A methionine on one strand of the target, an EthD domain-containing protein from leotiomyceta, lay where both a helix and a strand of a 64-residue minibinder met its surface. Every structure and every effect on binding described here was computed, and none was measured.

The target sequence: MGKSQGLFSVTISAKRKPGMDEDAYHKYISETHAGHLKHLLVEKKIVDYTMDIENLFPNLPSINRSPYDAFVTIVFRNIEDYVSVKNDPHYMSVVNPDHGNFADGPSTMMSFGWFEKHVADGKLVEG

The starting binder: SKSQLPKLLEAELKGVDVKVSVEKEGDYYYVTITLLNSTSGVGKILLRLDADEYEDFKEFIASI

That methionine was M110. In the starting model, binder residues 43 to 46 paired with its stretch of the target through backbone hydrogen bonds, just after a binder loop that reached target H99. The binder's first helix lay against a target helix bearing I79, E80, Y82, V83 and K86. Each mutant was compared with the parent, the best design up to that point. Mutations always refer to the binder.

A11F+E12R+S40K was predicted to impair binding severely, and the model could not place it with confidence. In the parent's helix, A11 had rested on target V83, while E12 formed a hydrogen bond with target Y82 and a salt bridge with K86. Loop residue S40 had made a backbone hydrogen bond to target H99. Arginine beside K86 would set like charges together, and phenylalanine might crowd V83, but the three effects could not be separated.

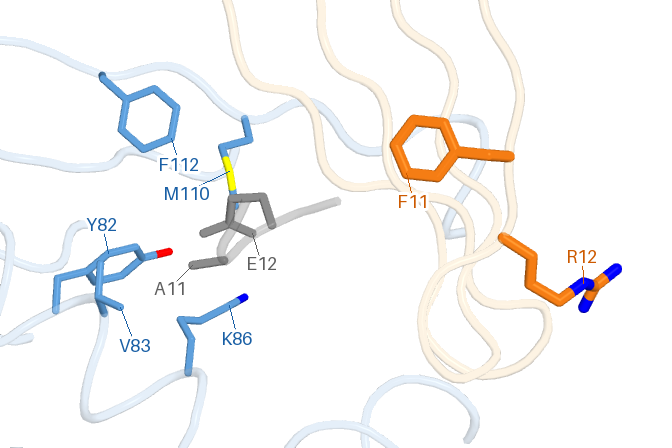
E12R and A11F, overlaid on the parent's pose near target Y82, V83 and K86, with old side chains gray, new ones orange and target residues blue. Throughout, dashed lines are the polar contacts of just the one model drawn; the text goes by what most predictions agree on, which may be fewer bonds.

K44Q left predicted binding essentially unchanged and was not kept. Like lysine, glutamine at this strand position lay against target M109 and made backbone hydrogen bonds with T108 and M110. Those bonds need no particular side chain, and the positive charge seemed dispensable.

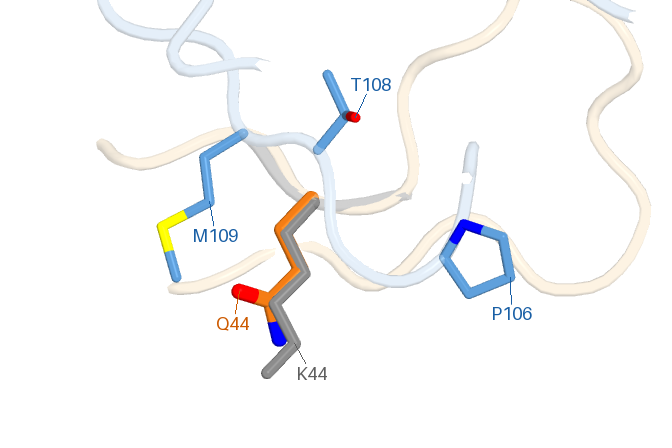
K44Q beside target P106, T108 and M109.

By the model, L8F+I64R was more likely to bind, and it became the parent. Leucine at helix position 8 had touched target Y82 and F112; phenylalanine added I79 and M110. Nearby, binder Q4 and K7 also gained contacts. A broad aromatic ring plausibly filled this hydrophobic patch better. Position 64 had no lasting contact with the target before or after, making L8F the likelier cause, although it was not tested alone.

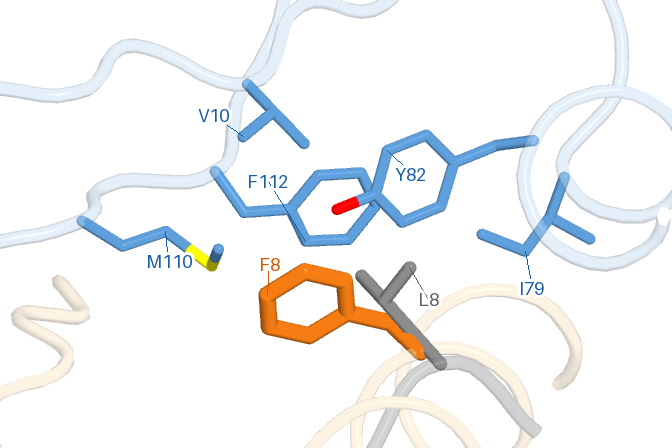
L8F among target I79, Y82, M110 and F112.

F8L+A11L was predicted to impair binding, so the parent stayed. Returning to leucine at position 8 gave up target M110. Binder L11 reached target Y82 and K86 as well as V83, but binder E12 no longer packed against Y82, and Q4 lost its hydrogen bond to the target's I79 backbone. Extra bulk at position 11 did not make up for the ring and may have disturbed the helix's seating.

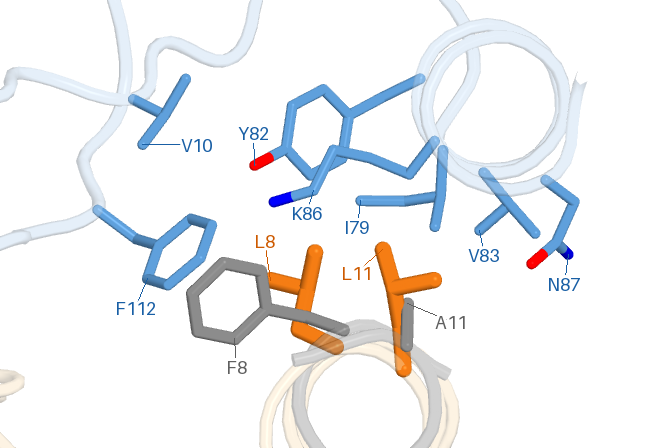
F8L and A11L facing target I79, Y82, V83, K86 and F112.

F8L+G43S was far less likely to bind, by the model, and had no reliable bound position. Besides the ring, it removed the loop glycine whose backbone had hydrogen-bonded to target G105 and T108. Since leucine at position 8 had allowed a bound structure before, suspicion fell on the serine. Glycine fits tight spaces and adopts backbone angles that other residues resist.

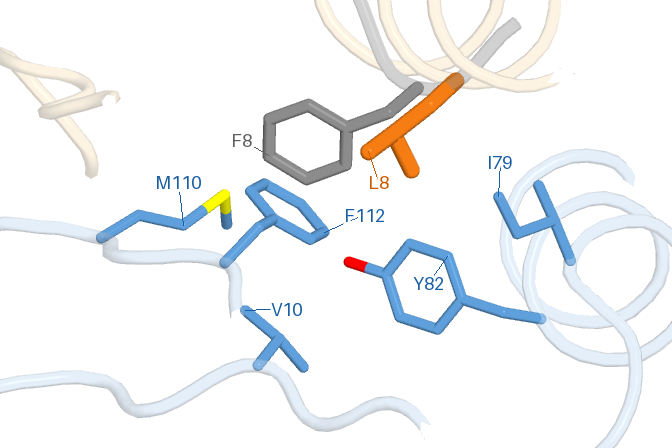
F8L near target I79, Y82, M110 and F112.

Q4V+V42I+F57L was predicted to improve binding and replaced the parent. Valine at helix position 4 gave up glutamine's hydrogen bond, but kept contact with the target's F8 and I79 and added F112. In the loop, isoleucine at position 42 extended from target M110 to I12. The binder's own F8 lost touch with I79, and position 57, in the second helix, remained without steady target contact. Better hydrophobic coverage at two places was a reasonable explanation, with the credit undivided.

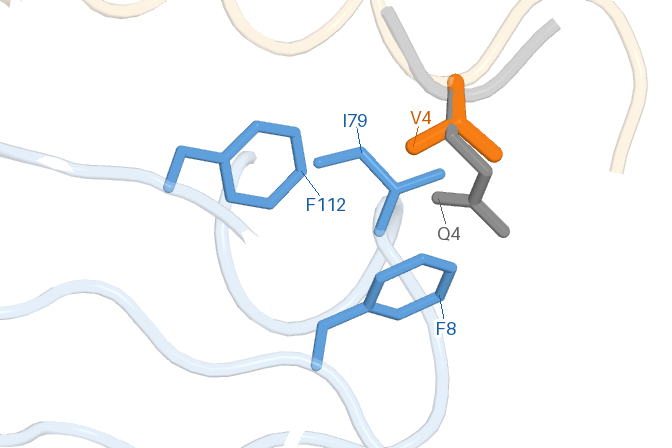
Q4V against target F8, I79 and F112.

For G43R+K44N+L46M, the model predicted sharply impaired binding. On the binder strand, N44 and M46 preserved their predecessors' backbone pairing and their packing on target M109. R43, however, leaned on target G105 and P106 and lacked the glycine's backbone hydrogen bonds, and binder S40 lost its bond to target H99. The damage thus appeared to center on the loop.

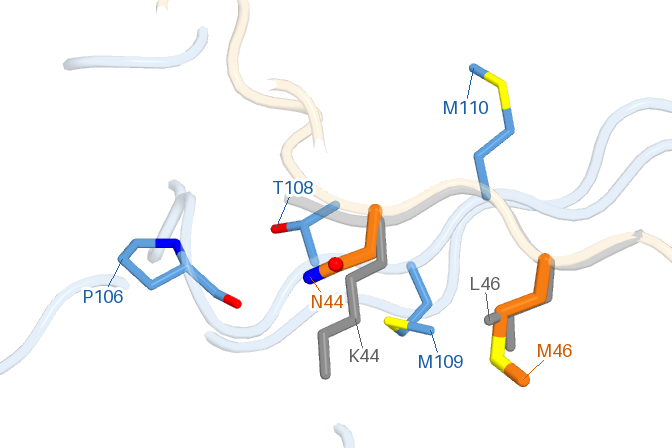
K44N and L46M along target T108, M109 and M110.

F8E+K44V+I45M was also much less likely to bind, by the model, which found no convincing complex. Glutamate put a charge where the ring had met target Y82, M110 and F112, and burying an unpaired charge is costly. The strand mutations replaced side chains that had packed on target M109 and M110, respectively, and could have contributed.

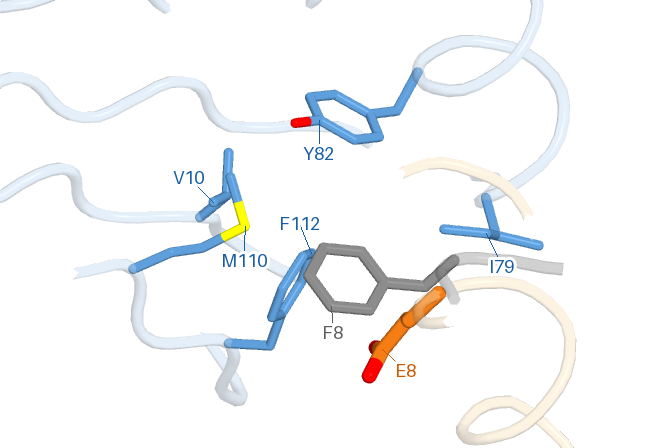
F8E beside target Y82, M110 and F112.

With F8N+I42A, predicted binding was heavily impaired and the binder's placement was uncertain. Asparagine offered a small polar group to the ring's hydrophobic patch, while alanine was probably too short to span target I12 and M110 as isoleucine had. Two sources of packing on M110 were changed at once.

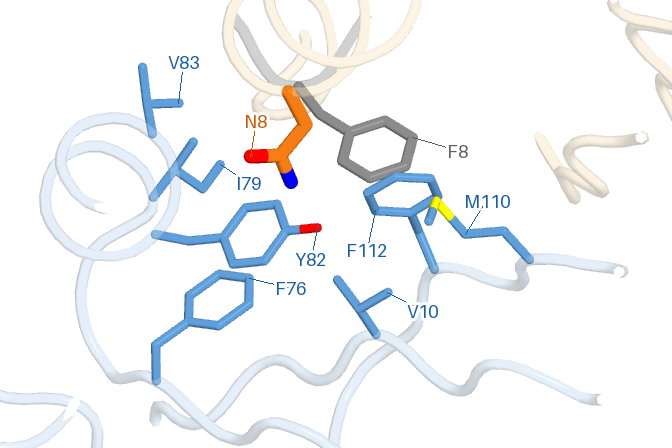
F8N near target I79, Y82, M110 and F112.

The model made E12Y+G41L+I42P far less likely to bind. Binder Y12 packed against target Y82, K86 and M110 but made neither of glutamate's polar bonds. In the loop, L41 settled on target H99, which glycine had only grazed, P42 kept M110 but lost target I12, and S40 lost its bond to H99. Both the helix and the loop had surrendered specific interactions, and either could have mattered.

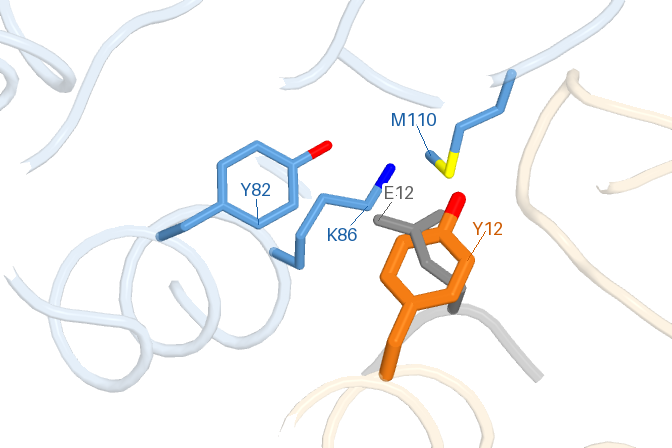
E12Y against target Y82, K86 and M110.

P6V was predicted to improve binding and was carried forward. Neither residue made steady contact with the target, and the only gain was that binder A11 packed on target V83 again. Proline lacks the backbone NH used in helical hydrogen bonding, so its removal may have steadied the first helix. The contacts alone said little about the improvement.

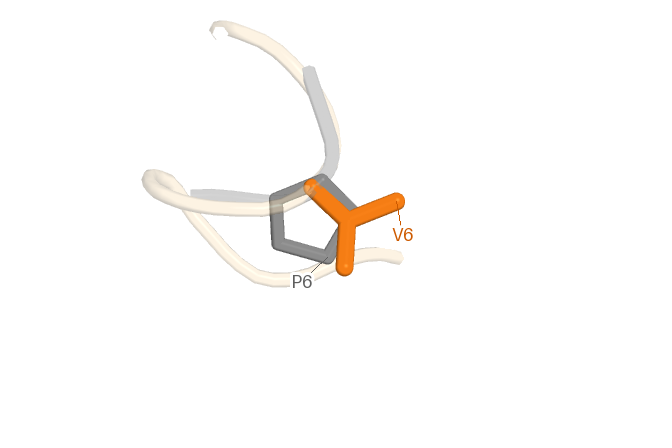
P6V, with no target residue close enough to be drawn.

A large impairment of binding was predicted for F8M+E12L+L46M. Binder M8 reached target F76 and I79 and kept Y82 and F112, but missed M110. Binder L12 held only M110, abandoning Y82 and the salt bridge to K86, and binder V4 and A11 each lost a contact. M46 behaved like the leucine it replaced, which pointed toward the helix mutations.

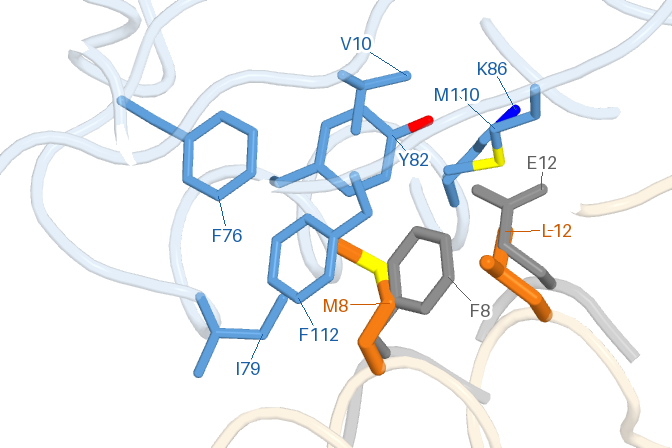
F8M and E12L near target F76, I79, Y82, K86, M110 and F112.

V4I+F8L+I42V was less likely to bind than the parent, by the model. Isoleucine at position 4 had the same partners as valine. Binder L8 touched target I79 but again fell short of M110, and the smaller V42 only brushed target I12, T108 and M110, where isoleucine had packed. Thinner coverage of M110 was a plausible cause.

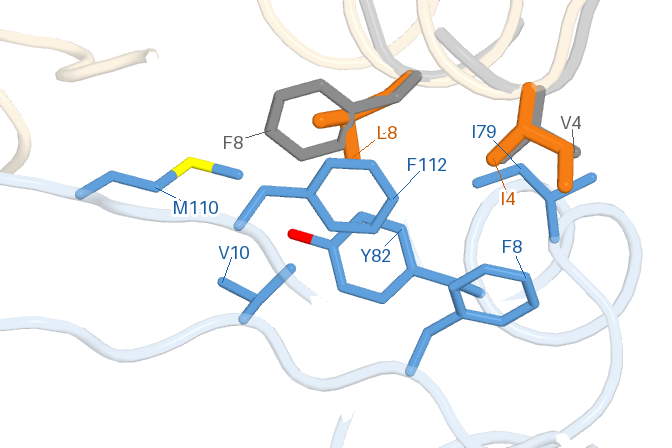
F8L and V4I beside target F8, I79, Y82, M110 and F112.

G43H alone was predicted to impair binding greatly. Histidine kept the backbone hydrogen bonds to target G105 and T108 and even added packing on P106, while binder A11 lost contact with target K86. These changes hardly explained so large an effect. Together with the serine and arginine mutants, the result suggested that a side chain here strained or crowded the loop.

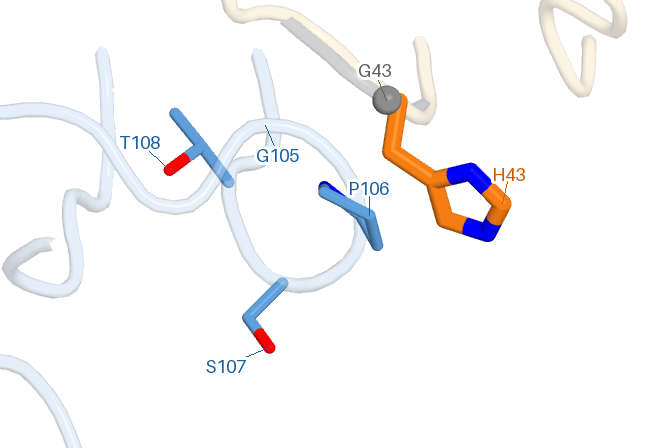
G43H next to target G105, P106, S107 and T108.

E12D was predicted to impair binding too, though less drastically. Aspartate retained the hydrogen bond to target Y82, the salt bridge to K86 and the packing on Y82 and M110, and binder F8 gained target V10. The contacts therefore did not account for the loss. Aspartate is one carbon shorter and less favorable in helices, so geometry or helix stability may have suffered.

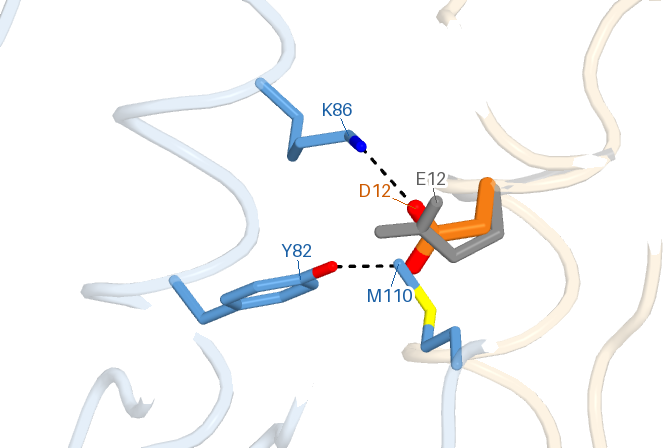
E12D facing target Y82, K86 and M110.

A11L+S40G was far less likely to bind, by the model, and yielded no trustworthy complex. Alanine had fitted against target V83 and K86, where leucine may have been too bulky. Glycine could in principle keep S40's backbone bond to target H99, but might have loosened the loop. Neither mutation was tested alone.

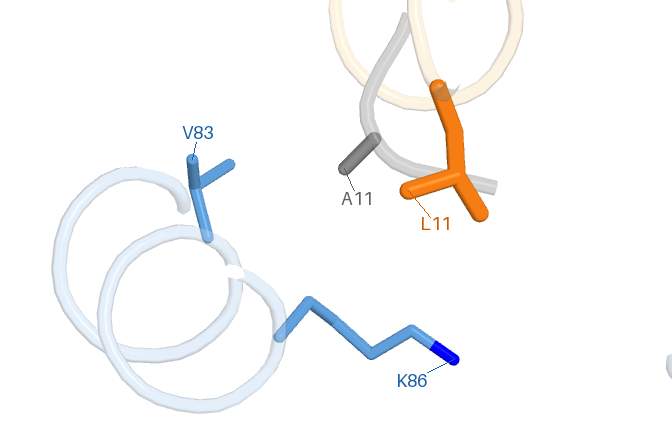
A11L, overlaid on the parent's pose beside target V83 and K86.

The best design was the parent established by P6V, carrying Q4V+P6V+L8F+V42I+F57L+I64R. It was predicted to bind far better than the starting binder, with a confidently modelled interface.

Its sequence: SKSVLVKFLEAELKGVDVKVSVEKEGDYYYVTITLLNSTSGIGKILLRLDADEYEDLKEFIASR

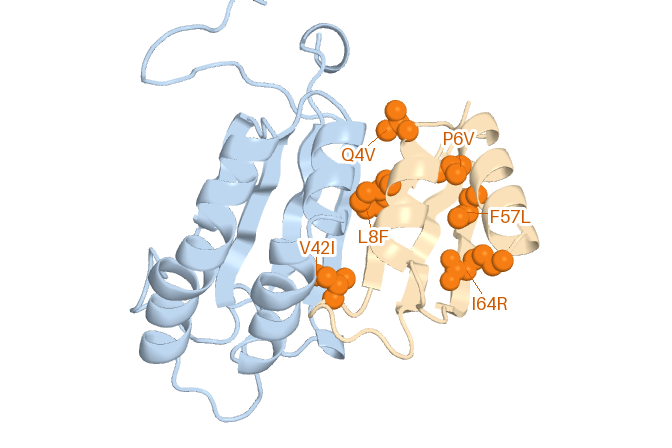
The final complex, with the target pale blue, the binder pale orange and side chains that differ from the start as orange spheres.

The predictions favored a binder that surrounded target M110 with hydrophobic side chains: phenylalanine at position 8, also touching Y82 and F112, and isoleucines at 42 and 45, the former reaching target I12. Along the helix, the preferred design had valine at 4 against target F8, I79 and F112, a small alanine at 11, and no proline at 6. Glutamate at 12 was favored for target Y82 and K86, even over aspartate, while binder K7 paired with target E80 but was never varied. Glycine at 43 led into backbone pairing through positions 44 and 46, with glutamine tolerated at 44, and S40 held the loop to target H99. The predictions argued against any side chain at 43 and against shortening or neutralizing the acid at 12. Mutants with a polar or nonaromatic residue at 8, more bulk at 11 or a smaller residue at 42 also fared worse, though always in combination with other mutations.